# Nanobody substitutions against a Helicobacter pylori protein

The target is the YgjP-like metallopeptidase domain-containing protein from Helicobacter pylori.

Target sequence (possibly one domain): MHVHQKTSLKNRLKVLENYYRQVLREKIQTYINQYEKILNKSIQGFKIQKMKRIWGSCNIAKRALLFNLELAKAPSEGIEYVVVHELLHLKTRHHNEYLRDLLSLYLPNWQRAKASLKETYLERS

Starting nanobody, numbered sequentially along the chain: QVQLVESGGGVVQPGRSLRLSCAASGFTSDDLAMGWYRQAPGKQRELVASIIILVDRKNYADSVKGRFTISRDNSKNTMYLQMNSLKPEDTAVYYCARSVLRYYSGGKLKLYWGQGTQVTVSS

Folding the sequences together gives this model.
Amino acid sequence: MHVHQKTSLKNRLKVLENYYRQVLREKIQTYINQYEKILNKSIQGFKIQKMKRIWGSCNIAKRALLFNLELAKAPSEGIEYVVVHELLHLKTRHHNEYLRDLLSLYLPNWQRAKASLKETYLERS
Amino acid sequence: QVQLVESGGGVVQPGRSLRLSCAASGFTSDDLAMGWYRQAPGKQRELVASIIILVDRKNYADSVKGRFTISRDNSKNTMYLQMNSLKPEDTAVYYCARSVLRYYSGGKLKLYWGQGTQVTVSS
């Protein structure tokens, strides 16, 4: 039972954020393990940060990925889409049509998954 | 030289079936995935079905699940698409594709495409 409502509210919010971060980390790791096998490519690691305007990014030289904490609010298919999208950037430079065709080969319904992210707001500054 | 050649397209009535074939030549065992795409007039090309080689996983677009079946025969280096219960909205040019890992390009994926075969479903 809570005895210090105002103080425990800040602590409860921090605990809730840490829980969401951990759940998101586990989901991302599961998709990375699956798709590293499928794409025959490994990454050095990933981080989760709160970001503006983007869901994820890729440092090709370091083979490192970055994911937005706000993905914790997204359906699992949206999270899968972002993971696969960023992993494919390690395998191809750029060319939106080319990336779209590659993405479709591995996730044929990726447009629906991407649309699910549009229903989840990114925080703006 | 790598080549993909589709065949089996045609004109059929709604409810009928067609089987598309994609014969490959000049490819090595470096394929990661293969699949069928389609493009209707005025629309973007869309994935219909795919096979992920390493895990032998088949994927289907929602619009064709339960009606289309992708398969392959490695001894003939040929991929197939069995299309059952065809609908007018399946009318499109169908393309086969293969995703290959190219070591010489720093391990980049490259898509190779066939020329396409027309499928028309109409009364």

All structures and outcomes here are computed predictions, and none comes from an experiment.

## CDR2 beside target P108

The first variant changes N to L at position 59, where the binder's asparagine rests against target P108. Predicted affinity rises relative to the starting design, and L59 is carried forward. The leucine keeps that contact and also reaches target Y106, probably because a nonpolar side chain fits well against the two rings.

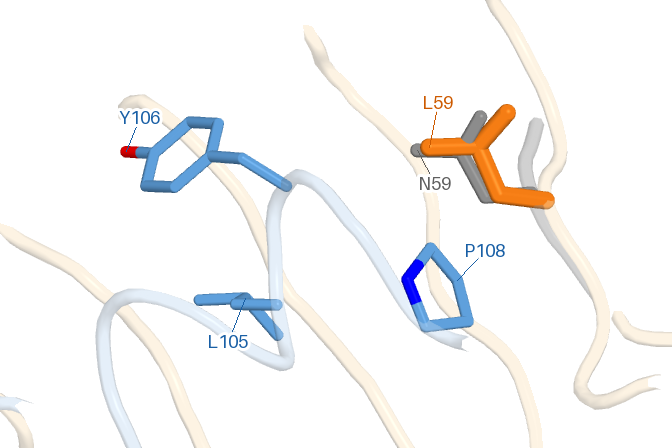
N to L at position 59, with the old side chain gray, the new one orange, and target L105, Y106 and P108 blue. Dashes in these pictures mark polar contacts in a single prediction; a bond that most other predictions lack is treated as absent in the text.

## CDR3 and the neighboring loops

Next comes S to L at position 99, whose serine hydrogen-bonds to target Y106. With L99 in place, the binder is predicted to fall far short of the best design so far. It has no reliable modelled placement on the target. Losing the polar group beside the tyrosine may contribute.

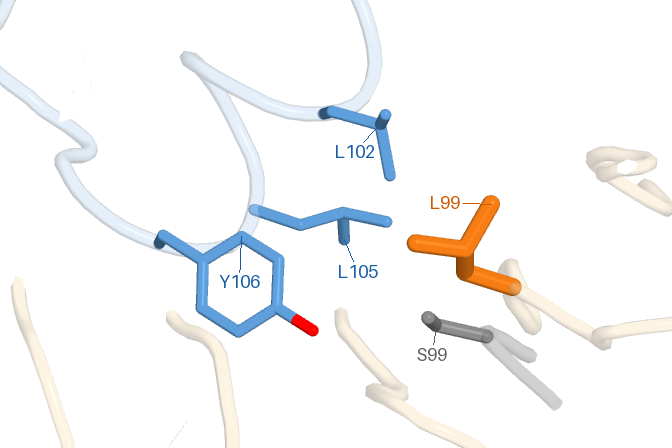
S to L at position 99, with target L102, L105 and Y106.

G to W at position 107 replaces a glycine that only grazes target K41. This variant looks like a step backward in predicted binding. The tryptophan merely brushes target K41 and K91, while binder L54 loses contact with target K37. The large ring may shift the binder while adding little packing.

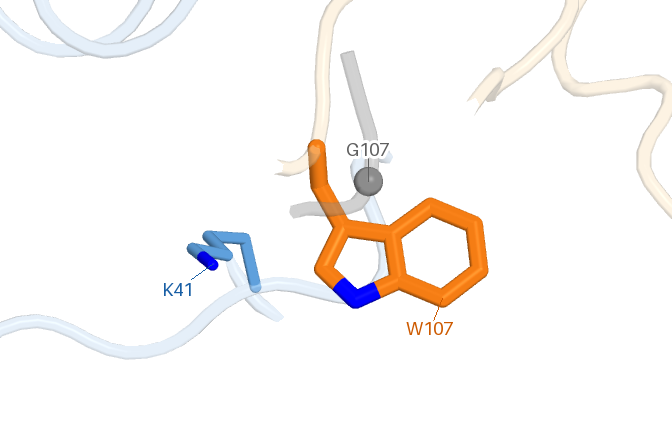
G to W at position 107, with target K41.

One variant combines S to N at position 50, G to P at position 106 and L to V at position 109. Binder S50 lies against target L105 and hydrogen-bonds to its backbone, and binder G106 skims target K41. Binder L109 contacts target L102 and hydrogen-bonds through its backbone to target Y98. Predicted affinity falls steeply relative to the best design so far. No dependable complex emerges, and the loss cannot be assigned to any one substitution.

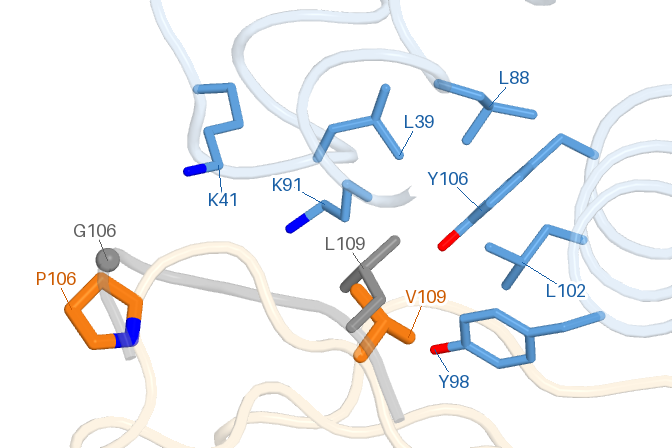
L to V at position 109 and G to P at position 106, with target K41, Y98 and L102.

Another joins L to I at position 32, R to H at position 57 and G to W at position 106. Binder L32 sits against target L39, while R57 and G106 lightly touch target Q34 and K41, respectively. With these in place, the binder is expected to badly underperform the best design so far. Its placement is uncertain, so contacts offer no explanation.

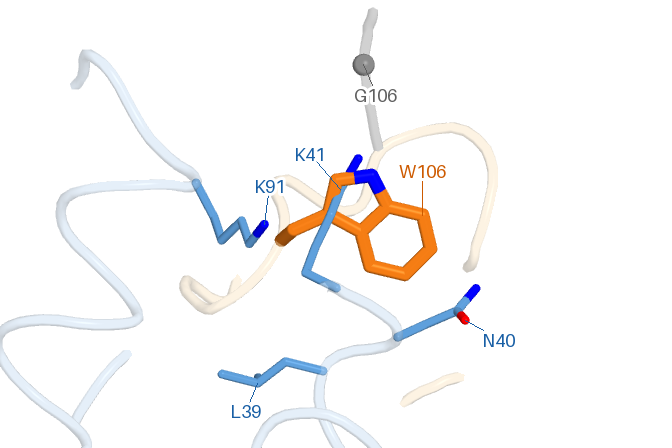
G to W at position 106, overlaid on the earlier design's pose, with target L39, N40, K41 and K91.

R to S at position 57, S to L at position 99 and G to I at position 106 come together. They replace the serine bonded to target Y106 and the residues grazing target Q34 and K41. In the prediction, this variant looks like a setback. Binder L99 nestles against target L102, L105 and Y106 without the hydrogen bond, while S57 and I106 find no lasting partner. Binder A33 loses target Y106 and binder L111 loses target Y98, suggesting that the new packing comes at its neighbors' expense.

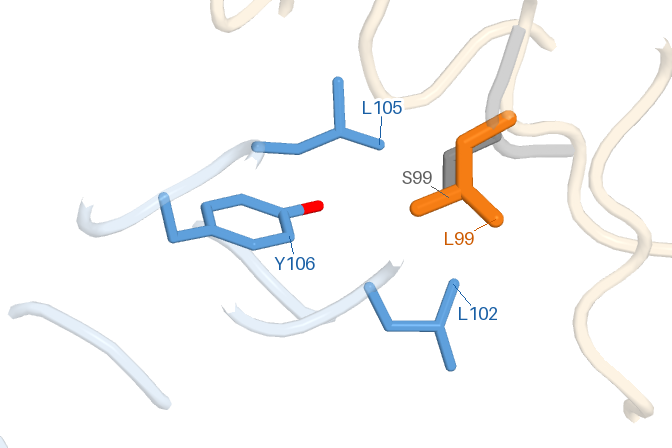
S to L at position 99 in the combined variant, with target L102, L105 and Y106.

The next variant carries A to I at position 33, G to E at position 107 and L to V at position 109. Binder A33 tucks against target L105 and Y106, G107 brushes target K41, and L109 engages target Y98 and L102. Computed affinity drops far below that of the best design so far, with no trustworthy binding arrangement. Crowding at position 33 is plausible but is not tested alone.

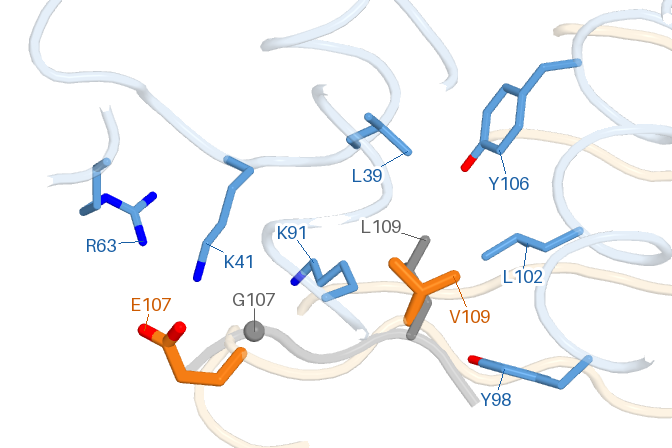
L to V at position 109 and G to E at position 107, with target K41, K91, Y98 and L102.

M to W at position 34 and I to M at position 52 now accompany S to L at position 99. Binder M34 hardly reaches target L105, I52 rests on target I38 and Y106, and S99 bonds to that tyrosine. With these in place, the binder is predicted to underperform the best design so far. W34 and M52 keep their predecessors' contacts, and L99 again trades the hydrogen bond for nonpolar packing. Binder A33 loses target Y106 and binder L54 loses target K37, which may reflect a poorer overall fit.

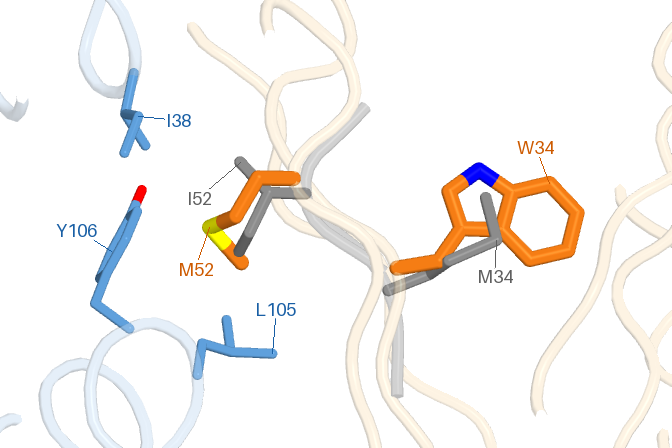
I to M at position 52 and M to W at position 34, with target I38, L105 and Y106.

L to F at position 54, L to K at position 59 and S to G at position 99 are tried together. Binder L54 leans on target K37, L59 covers target Y106 and P108, and S99 bonds to target Y106. This variant looks like a large step backward in predicted binding. No convincing complex forms, and the individual effects cannot be separated.

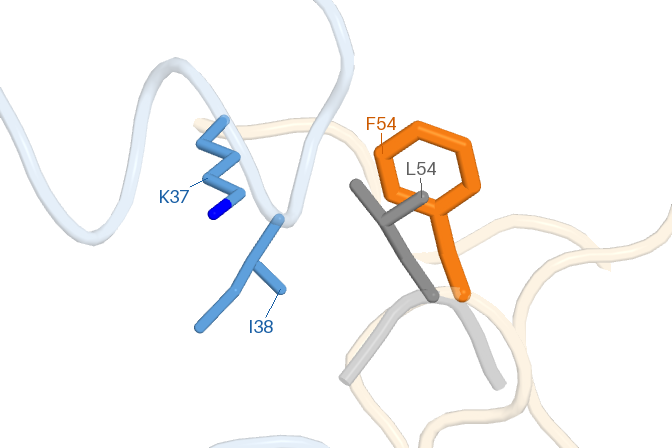
L to F at position 54, overlaid on the earlier design's pose, with target K37 and I38.

## CDR1 and CDR3 around target K91 and L105

A to D at position 33 comes with G to R at position 106 and L to F at position 109. Binder A33 touches target L105 and Y106, G106 grazes target K41, and L109 meets target Y98 and L102. Predicted affinity falls sharply, leaving the L59 variant as the best design so far. The binding geometry is unresolved, though burying a charge at position 33 could be costly.

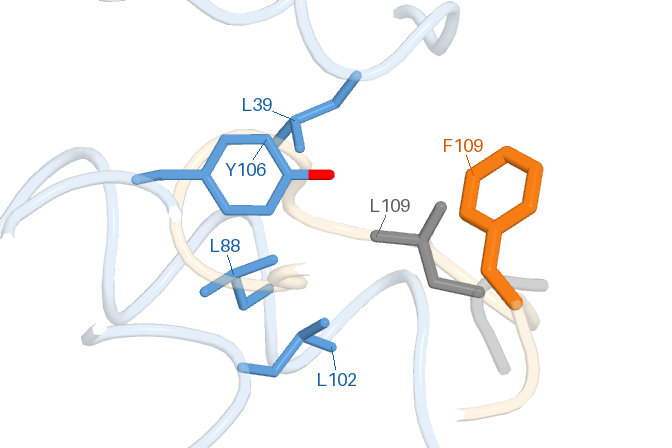
L to F at position 109, overlaid on the earlier design's pose, with target L39, L88, L102 and Y106.

L to D at position 109 is tried alone, replacing the leucine that contacts target L102 and bonds through its backbone to target Y98. With D109 in place, the binder is predicted to outbind the best design so far, and the substitution is kept. The aspartate retains the backbone bond and forms a salt bridge with target K91. Binder K108 also no longer sits near the like-charged target R93. The new charge pairing seems to outweigh losing both the leucine's packing and the hydrogen bond from binder S99.

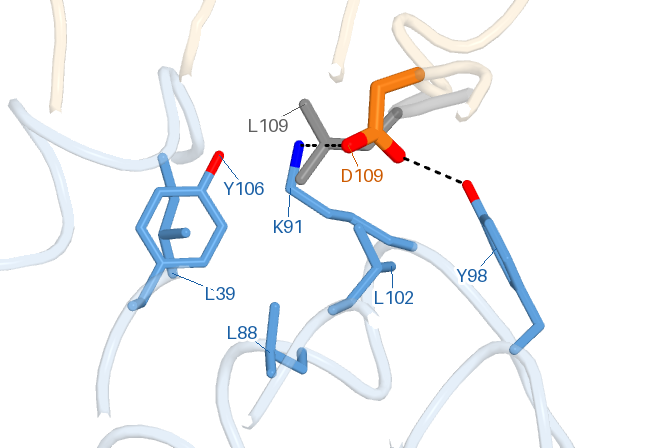
L to D at position 109, with target K91, Y98 and L102.

L to P at position 32 alters a residue now loosely touching target I38, L39, N40, K91 and Y106. The variant looks like a step backward in computed binding. Proline keeps only a faint contact with target Y106. Its shorter reach or constrained backbone may be responsible.

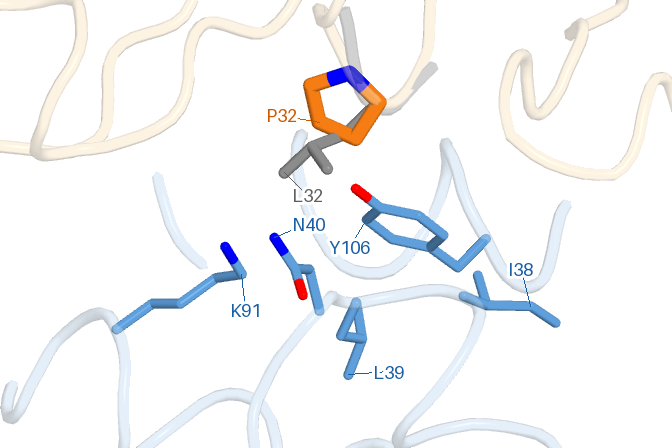
L to P at position 32, with target I38, L39, N40, K91 and Y106.

G to E at position 35, G to Y at position 106 and D to E at position 109 follow together. Binder G35 skims target L105, G106 now has no regular partner, and D109 pairs with target K91 and bonds to target Y98. Predicted affinity falls far below that of the best design so far. No reliable complex is available to explain why, and the longer acid at 109 cannot be singled out.

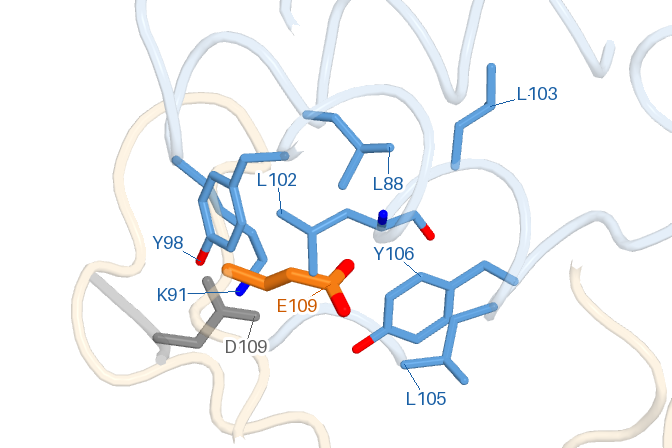
D to E at position 109, overlaid on the earlier design's pose, with target K91, Y98 and L102.

## The loops facing target I38 and Y106

L to I at position 59 changes the side chain lying on target Y106 and P108. With I59 in place, the binder is predicted to trail the best design so far by a wide margin. Isoleucine holds target P108 but loses target Y106. Meanwhile, binder V55 gains target I38 and binder L54 loses target K37. The original asparagine also misses the tyrosine, so a shape that reaches it probably matters more than hydrophobicity alone.

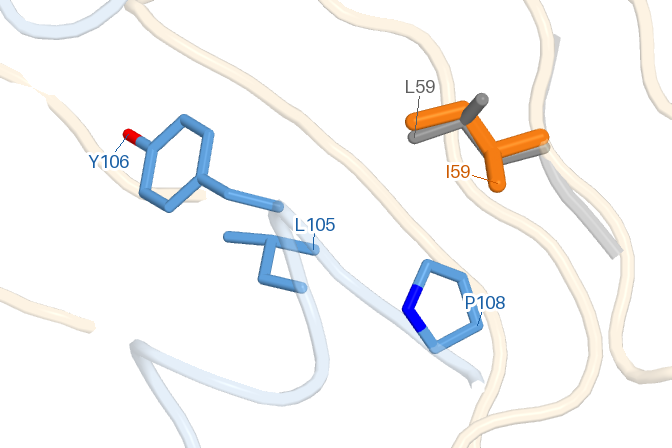
L to I at position 59, with target L105, Y106 and P108.

V to I at position 55 enlarges a residue that currently has no consistent target contact. Honestly, the prediction looks like a wash, and V55 stays. The isoleucine only grazes target I38, apparently too lightly to matter.

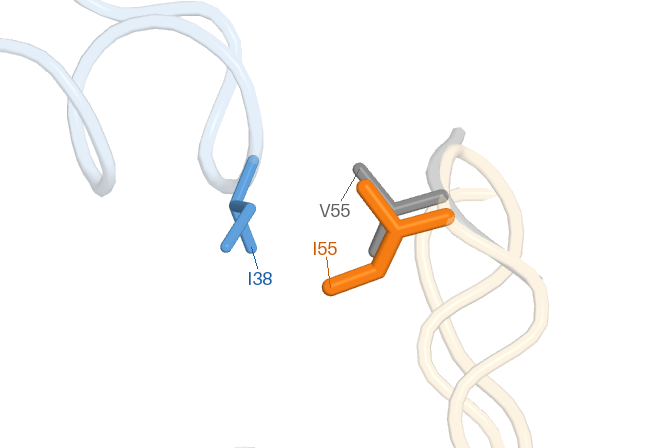
V to I at position 55, with target I38.

L to N at position 54 replaces the leucine resting on target K37. Predicted affinity stays about level with the best design so far, which keeps L54. The asparagine hydrogen-bonds to the backbone of target K37 and I38 and lies against the latter. These bonds may only repay the cost of removing water from the polar groups.

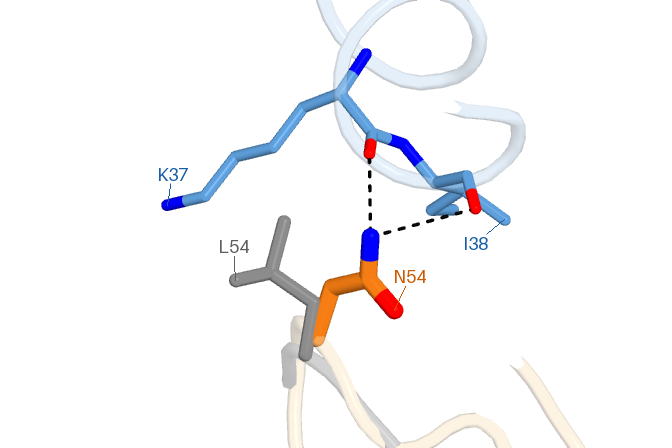
L to N at position 54, with target K37 and I38.

I to L at position 52, S to H at position 99 and K to E at position 108 arrive together. Binder I52 contacts target I38 and Y106, S99 now only brushes target L102, L105 and Y106, and K108 has no stable partner. With these in place, the binder is predicted to outbind the best design so far, and all are kept.

Binder L52 preserves the isoleucine's contacts, and E108 remains unengaged. H99 fits against target K91, L102, L105 and Y106 and restores the hydrogen bond to the tyrosine. Binder L54 moves from target K37 to N40, and binder V55 settles on target I38. Histidine may help by supplying both packing and a polar group, which serine, leucine and glycine cannot do to the same extent, but no variant isolates it.

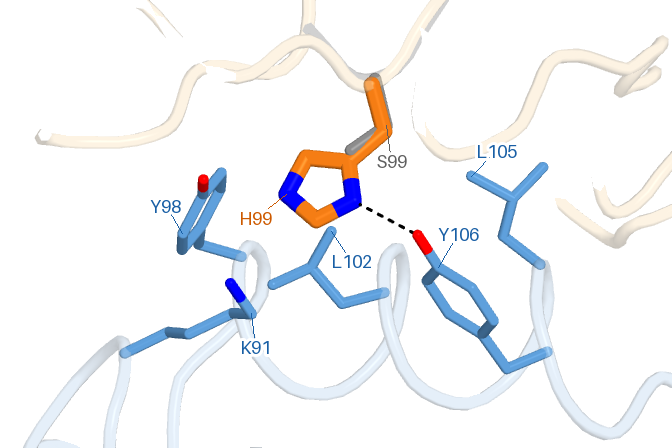
S to H at position 99, with target K91, Y98, L102, L105 and Y106.

## The whole interface

The best design overall carries L52, L59, H99, E108 and D109. It is predicted to bind far better than the starting nanobody, and its interface is modelled with confidence.

Final sequence: QVQLVESGGGVVQPGRSLRLSCAASGFTSDDLAMGWYRQAPGKQRELVASILILVDRKLYADSVKGRFTISRDNSKNTMYLQMNSLKPEDTAVYYCARHVLRYYSGGEDKLYWGQGTQVTVSS

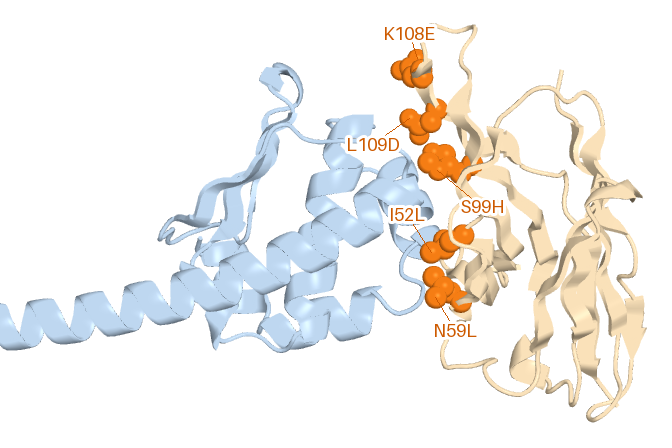
The final complex, with the target pale blue, the binder pale orange, and side chains that differ from the start as orange spheres.

The predictions favor a binder that closely covers target L102, L105, Y106 and P108. Leucine at binder position 59 has direct support, as does aspartate at 109, facing target K91 and Y98. Histidine at 99, leucine at 52 and glutamate at 108 are favored only as a group. Small residues remain at binder positions 33 and 50, although their replacements are tested only in combinations.

The unchanged framework carries much of the remaining modelled interface. Binder Y37 and W113 meet target D101, and binder L47 covers target S104, L105 and P108. Binder R45 forms salt bridges with target E97 and D101, as binder D62 does with target R112. In CDR3, L111 adds nonpolar contact with target Y98 and L102.

Binder positions 54 and 55 tolerate asparagine and isoleucine, respectively, without predicted gain. The predictions favor avoiding isoleucine at 59, leucine at 99, proline at 32 and tryptophan at 107.